# A minibinder against a DUF6894 domain protein

The binder covers a target surface where hydrophobic helix and strand side chains lie beside loops rich in acidic residues. The target is a DUF6894 domain-containing protein from Alphaproteobacteria.

Target sequence: MPRFFIDSDDGNLHVHDDEGQDFPDAESARRLATAMLPDMAREKVASGDPSTFLVQVRDEAGVTLYQGTLSFVGAWRDPAASA

Starting binder, 94 residues: MRLRAEVDVREEDAREFYYRVILRLAIAPEVFALLTGSAEARLRAEFEYFPLPEGRVRVRVRLSGDDEVVRAAAESFRRVAERMGYSARIEEVN

In silico complex, binder last:
Amino acid sequence: MPRFFIDSDDGNLHVHDDEGQDFPDAESARRLATAMLPDMAREKVASGDPSTFLVQVRDEAGVTLYQGTLSFVGAWRDPAASA
Amino acid sequence: MRLRAEVDVREEDAREFYYRVILRLAIAPEVFALLTGSAEARLRAEFEYFPLPEGRVRVRVRLSGDDEVVRAAAESFRRVAERMGYSARIEEVN
Repeated sequence: MPRFFIDSDDGNLHVHDDEGQDFPDAESARRLATAMLPDMAREKVASGDPSTFLVQVRDEAGVTLYQGTLSFVGAWRDPAASA
Repeated sequence: MRLRAEVDVREEDAREFYYRVILRLAIAPEVFALLTGSAEARLRAEFEYFPLPEGRVRVRVRLSGDDEVVRAAAESFRRVAERMGYSARIEEVN
């Protein structure tokens, strides 16, 4: 089975996957990489800070085959400012 | 099967530890299901965080599901902890 490497980044921390894992194909690796995004967000978005989460899938040659992003931006609305 | 895995880490390492673990836990159950041909391979992982004195955090995961999948997930948790310089505790829960 081919080996793929899944990196993750939450805007403050970048985690490089130097071990990798074997998958039947790149789509299987992609599915697991994108499944990480909601889990990463669950642990950080509750803070309310703007966040951008990134995952990427690399092959053994170091080529990025897939990149996924998820972004959160929240803001309080000021009712008085509409005056 | 139900297992509990725990590790006490420095607060600054807790988020990196979590990301490295979910990579292995998310991959391990899906890879196991793909390799065995089981569409119903099951793993449930519930994370908890407990602040500890001196800037430390206890990271706990409660694992339940198919025996082989739960054991593989707990081993992944332990391996990630060791690679980051920590020692995990694993206990069977009834």

The binder's first helix supplies most of the contacts, with others from its second strand and second helix. All structures and outcomes here are computed predictions, not laboratory measurements. Each variant is made from, and compared with, the working design, meaning the best so far. Target residues are always marked as such; all others are the binder's.

## The first helix and the neighbouring strand

The first variant combines E to Y at position 30, where the first helix touches target L32, with F to Y at position 47, a second-strand site without stable target contact. The pair is predicted to improve binding and becomes the working design. Y30 lies against target F23, P24, S28 and L32, while Y47 has no lasting contact yet. The ring at position 30 plausibly covers this largely nonpolar patch better than glutamate, though neither replacement is tested alone.

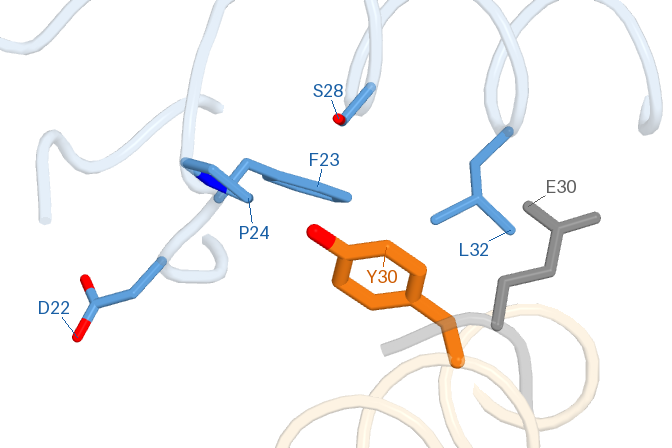
E to Y at position 30, with the old side chain gray, the new one orange, and target D22, F23, P24, S28 and L32 blue. Only one of the repeated predictions is pictured each time, with dashes for its possible hydrogen bonds; the description keeps to bonds found in a majority of the models.

A to S at position 45 alters a strand residue with no consistent target partner. Predicted binding is essentially unchanged, and A45 stays. Serine likewise finds no partner.

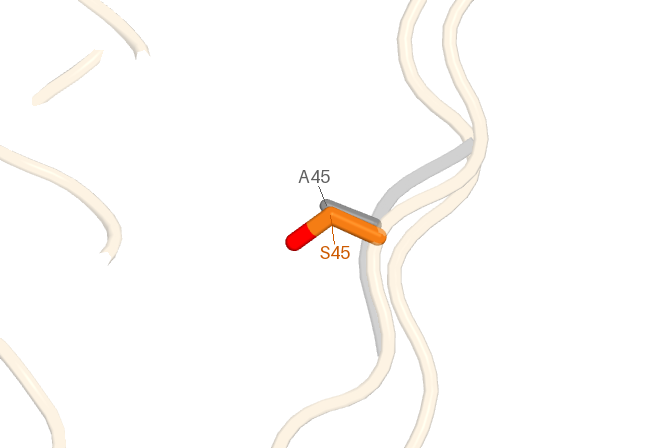
A to S at position 45, with no target residue near enough to draw.

E to L at position 16 comes with Y to K at position 19. E16 touches target V15, while Y19 hydrogen-bonds to target D10 and rests against target L13, V15 and M40. The pair is predicted to impair binding severely. The binder can no longer be placed reliably, so its new contacts are unknown.

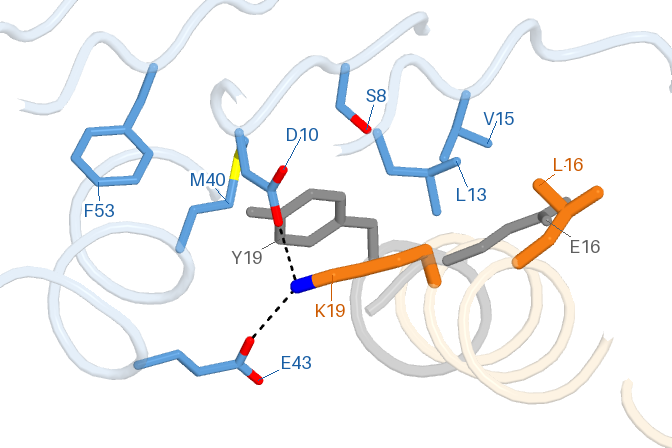
E to L at position 16 and Y to K at position 19, near target D10, L13, V15 and M40.

Next, R to Y at position 20 accompanies R to K at position 79. R20 touches target V15 and hydrogen-bonds to the backbone of target H16; R79, on the second helix, forms a salt bridge with target E19. Together they are predicted to impair binding greatly. Y20 keeps both interactions, but K79 loses the bridge. Lysine's shorter reach may be responsible, although a cost from Y20 cannot be excluded.

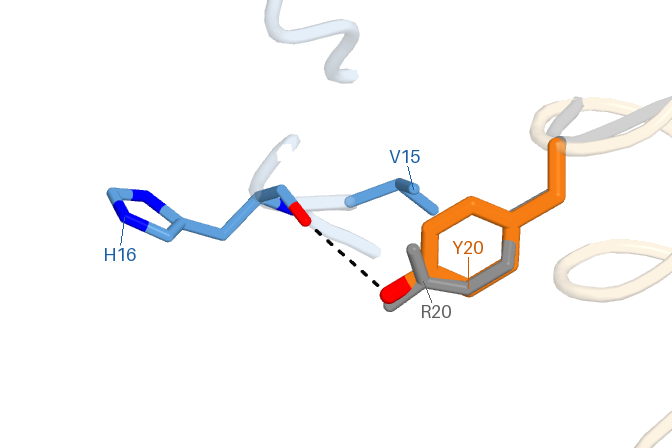
R to Y at position 20, beside target V15 and H16.

Y to K at position 19 is then made alone, removing the ring that meets target D10, L13, V15 and M40. This is predicted to impair binding severely, and no reliable placement emerges. A positive charge near target D10 apparently cannot substitute for a side chain offering both a hydrogen bond and a broad nonpolar face.

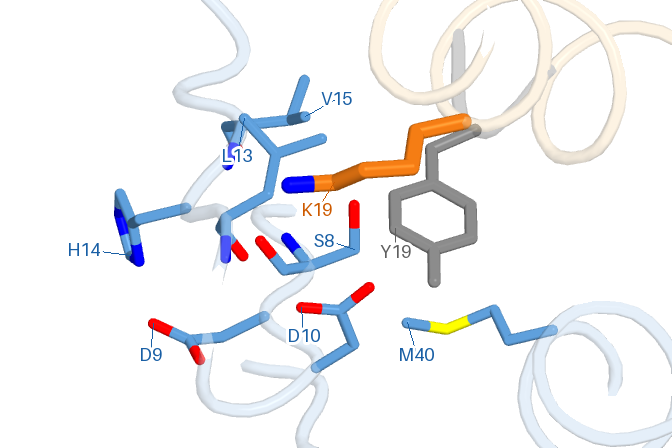
Y to K at position 19, laid onto the earlier design's pose, near target D10, L13, V15 and M40.

A to V at position 26, which grazes target L32, is paired with Y to R at position 30, which covers the patch around target F23. The variant is predicted to impair binding sharply. The binder shifts: V26 has no stable contact, R30 only brushes target D39, and Y18 loses its hydrogen bond to that residue's backbone. Both added bulk and the missing ring may contribute.

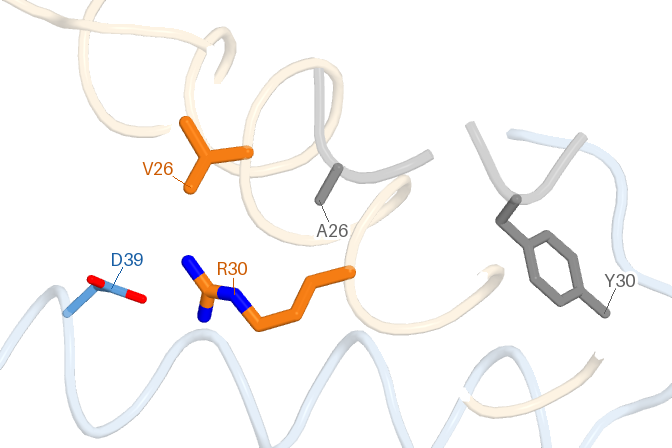
A to V at position 26 and Y to R at position 30, with target D39 and the old binder laid onto the new pose.

Y to L at position 49 changes a strand residue lying against target E43. It is predicted to improve binding and joins the working design. Leucine still touches target E43, while R15 loses contact with target L13; these contacts do not explain the gain.

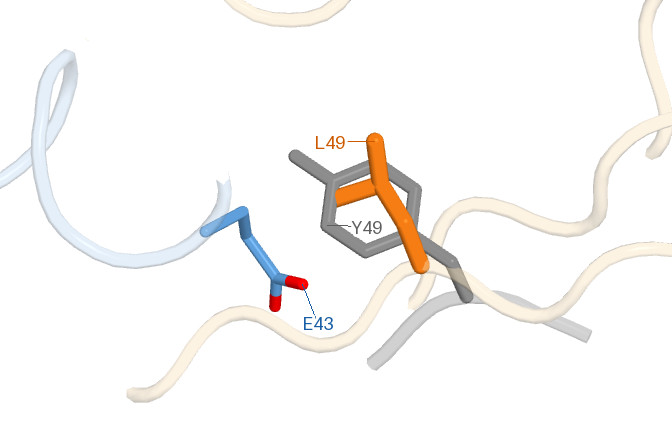
Y to L at position 49, beside target E43.

A to L at position 26 enlarges the side chain that skims target L32. The replacement is predicted to impair binding greatly. Leucine gains no stable contact, the binder moves, and Y18 and R20 lose their hydrogen bonds to the target backbone. There is probably too little room for leucine in the original arrangement.

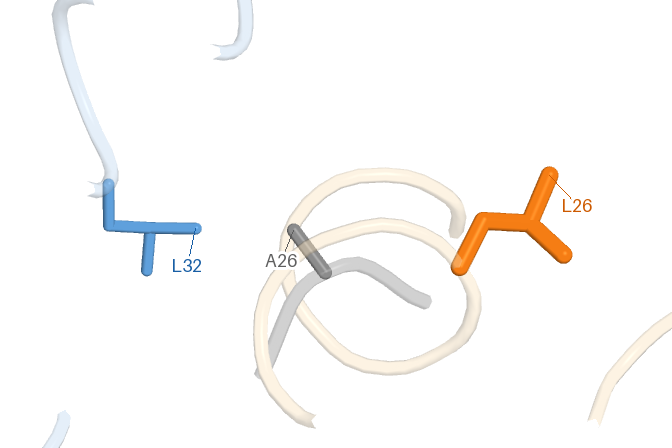
A to L at position 26, beside target L32.

E to F at position 16, next to target V15, is combined with L to Y at position 49, next to target E43. The combination is predicted to impair binding strongly. F16 touches target L13 and V15 and Y49 meets target E43, but R20 loses its hydrogen bond to target H16. Undoing the favorable leucine probably contributes, and the new ring at position 16 may disturb R20.

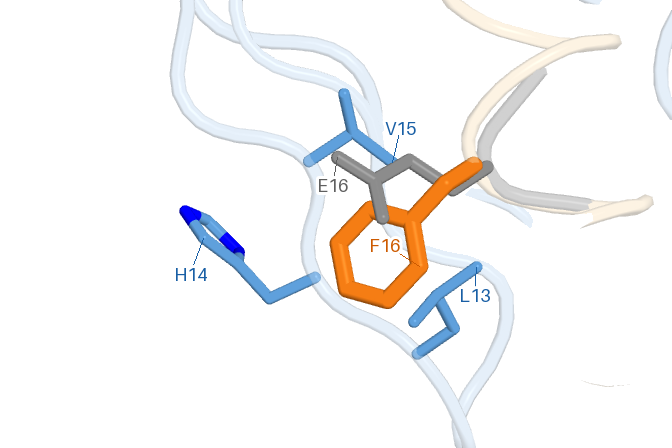
E to F at position 16, near target L13, H14 and V15.

## Around the target's helical face

Y to N at position 19 and Y to Q at position 47 exchange rings for amides. Y19 occupies the site between target D10 and M40, and Y47 by now rests against target D39. The pair is predicted to impair binding severely, leaving no dependable model of the complex. Given the lysine result, losing Y19 may be explanation enough.

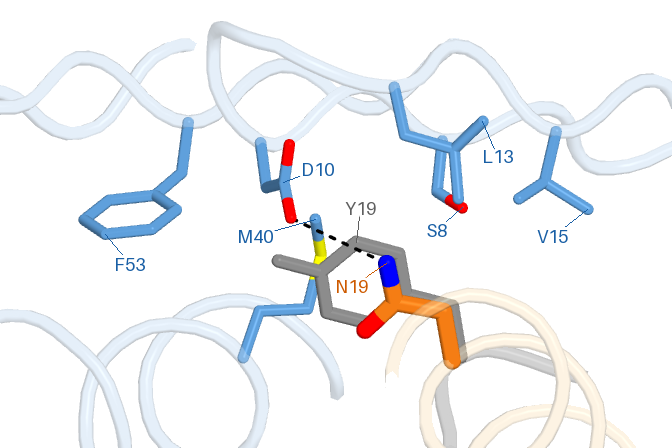
Y to N at position 19, near target D10, L13, V15 and M40.

E to L at position 46 removes a strand charge that has no stable target contact. Predicted binding stays about level, and E46 is retained. Leucine also fails to engage the target, which probably explains the indifference.

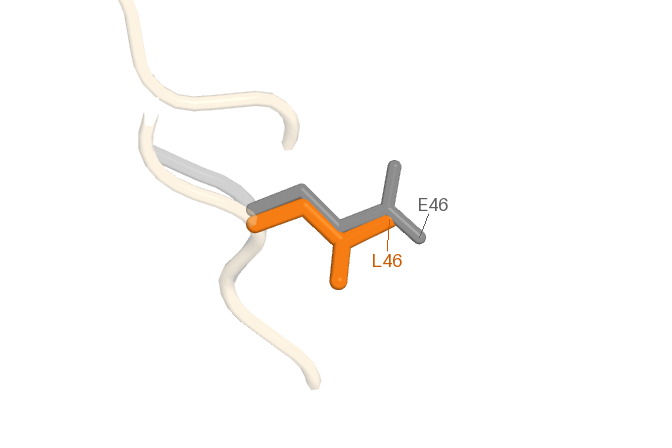
E to L at position 46, with no target residue in drawing range.

Y to F at position 47 removes a hydroxyl from the residue touching target D39, while R to H at position 79 replaces a salt-bridge partner of target E19. This variant is predicted to impair binding greatly, and its placement is uncertain. Histidine, short and mostly neutral, is unlikely to sustain the bridge, but the two effects cannot be separated.

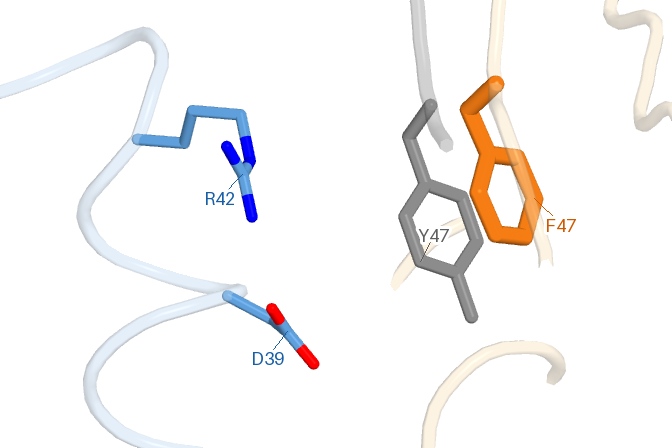
Y to F at position 47, near target D39 and R42.

A to I at position 26 puts a branched side chain where alanine lightly meets target L32. It is predicted to impair binding sharply. Isoleucine makes no lasting contact, and I22 parts from target M40. All three larger residues tried here occur in much poorer variants, suggesting a size limit.

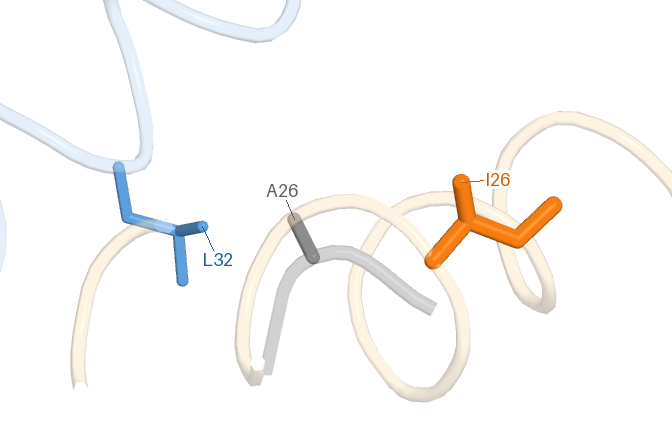
A to I at position 26, beside target L32.

Y to W at position 47 enlarges the ring lying on target D39. The replacement is predicted to impair binding. Tryptophan holds no stable target contact, perhaps because its double ring cannot settle where tyrosine does.

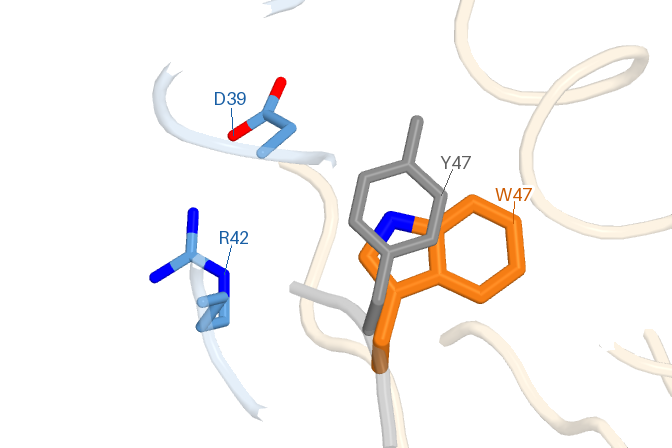
Y to W at position 47, near target D39 and R42.

## The hydrophobic centre, acidic loop and rim

L to V at position 23 shortens a first-helix residue that contacts target I6, D17 and M36. This is predicted to impair binding greatly. Valine keeps only target M36, and seems too short to fill the site.

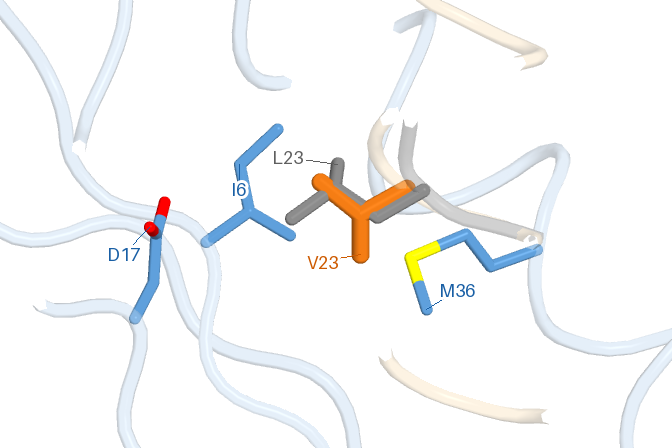
L to V at position 23, with target I6, D17 and M36.

L to Y at position 23 alters the same site, together with R to K at position 24. R24 forms salt bridges with target D17 and E19 and hydrogen-bonds to the backbone of target G20. The pair is predicted to impair binding. Y23 keeps leucine's contacts, adding target L32 and a hydrogen bond to target D17. However, K24 bridges only to target E19, and both R20's hydrogen bond and R79's salt bridge disappear. The polar losses plausibly outweigh the added packing.

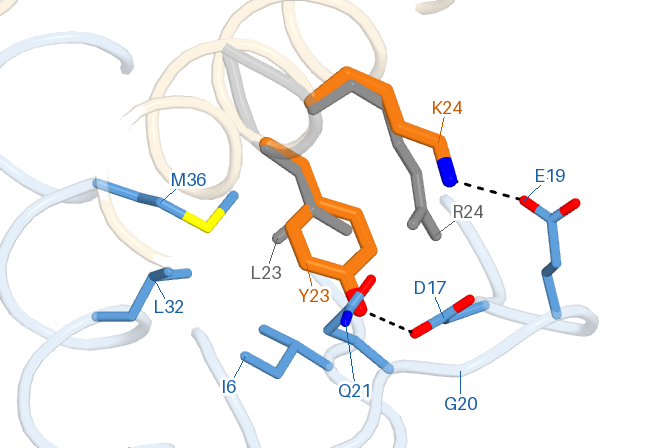
L to Y at position 23 and R to K at position 24, near target I6, D17, E19, G20, L32 and M36.

R to H at position 24 changes only the arginine that grips target D17, E19 and G20. It is predicted to impair binding. Histidine merely grazes target E19, and a new salt bridge between R15 and target E43 does not compensate. Arginine's length, charge and multiple hydrogen-bond donors appear to suit this acidic loop.

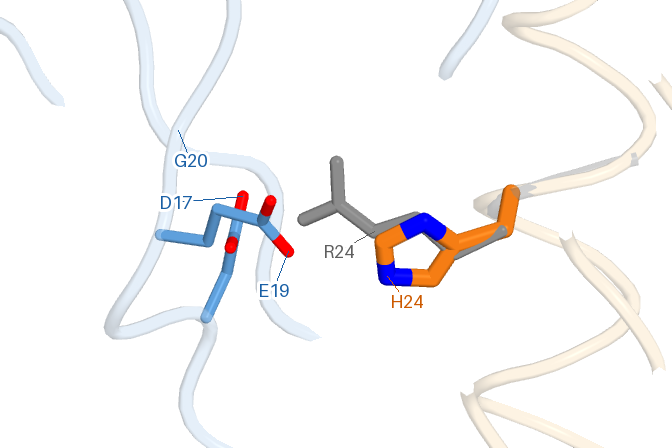
R to H at position 24, near target D17, E19 and G20.

L to R at position 34, which now touches target M1, comes with R to P at position 44, a loop site without stable target contact. The pair is predicted to improve binding and is carried forward. R34 still touches target M1, P44 has no lasting partner, and E40 gains a salt bridge with target R31. Proline may stiffen the loop and help position E40, but neither replacement can be credited alone.

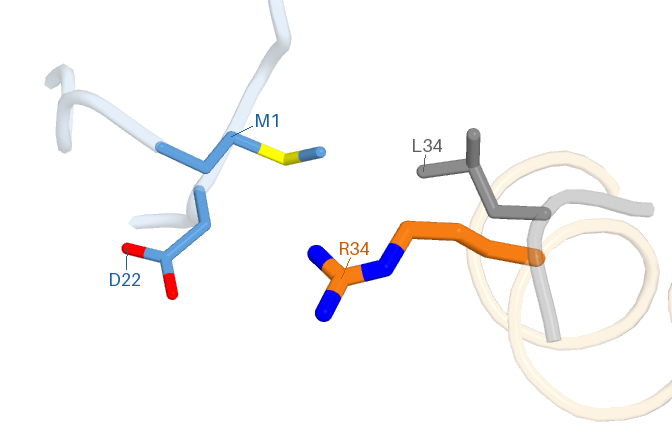
L to R at position 34, near target M1 and D22.

## The whole interface

This last variant is the best overall. Its Y30, R34, P44, Y47 and L49 together are predicted to improve binding greatly over the starting design, and its interface is modelled with confidence.

Final binder: MRLRAEVDVREEDAREFYYRVILRLAIAPYVFARLTGSAEARLPAEYELFPLPEGRVRVRVRLSGDDEVVRAAAESFRRVAERMGYSARIEEVN

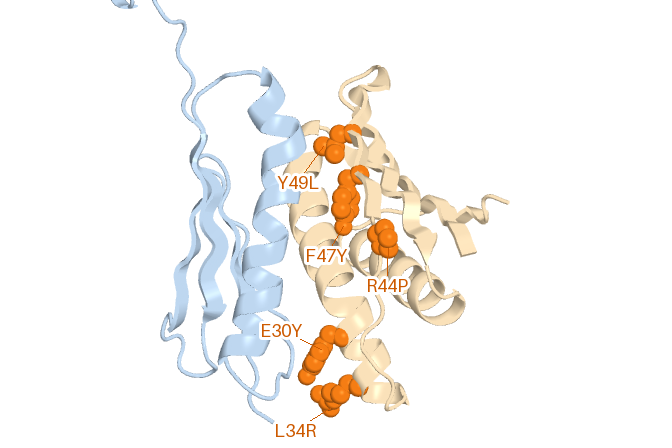
The final complex, with the target pale blue, the binder pale orange, and side chains that differ from the start as orange spheres.

The predictions favor a helix with tyrosine at position 19, joining target D10 to the nearby hydrophobic residues, and leucine at position 23, reaching target I6 and M36. They favor arginines along the acidic loop, most clearly at position 24. Support for R20 and R79 comes from paired replacements, and for R83 only from its modelled salt bridge to target E19. Around this centre, they favor tyrosines at positions 30 and 47, leucine at 49, and R34 together with P44.

The changes to avoid, by these predictions, are enlarging A26, removing the ring of Y19, shortening L23, placing tryptophan at position 47, and trading the arginines facing target E19 for lysine or histidine.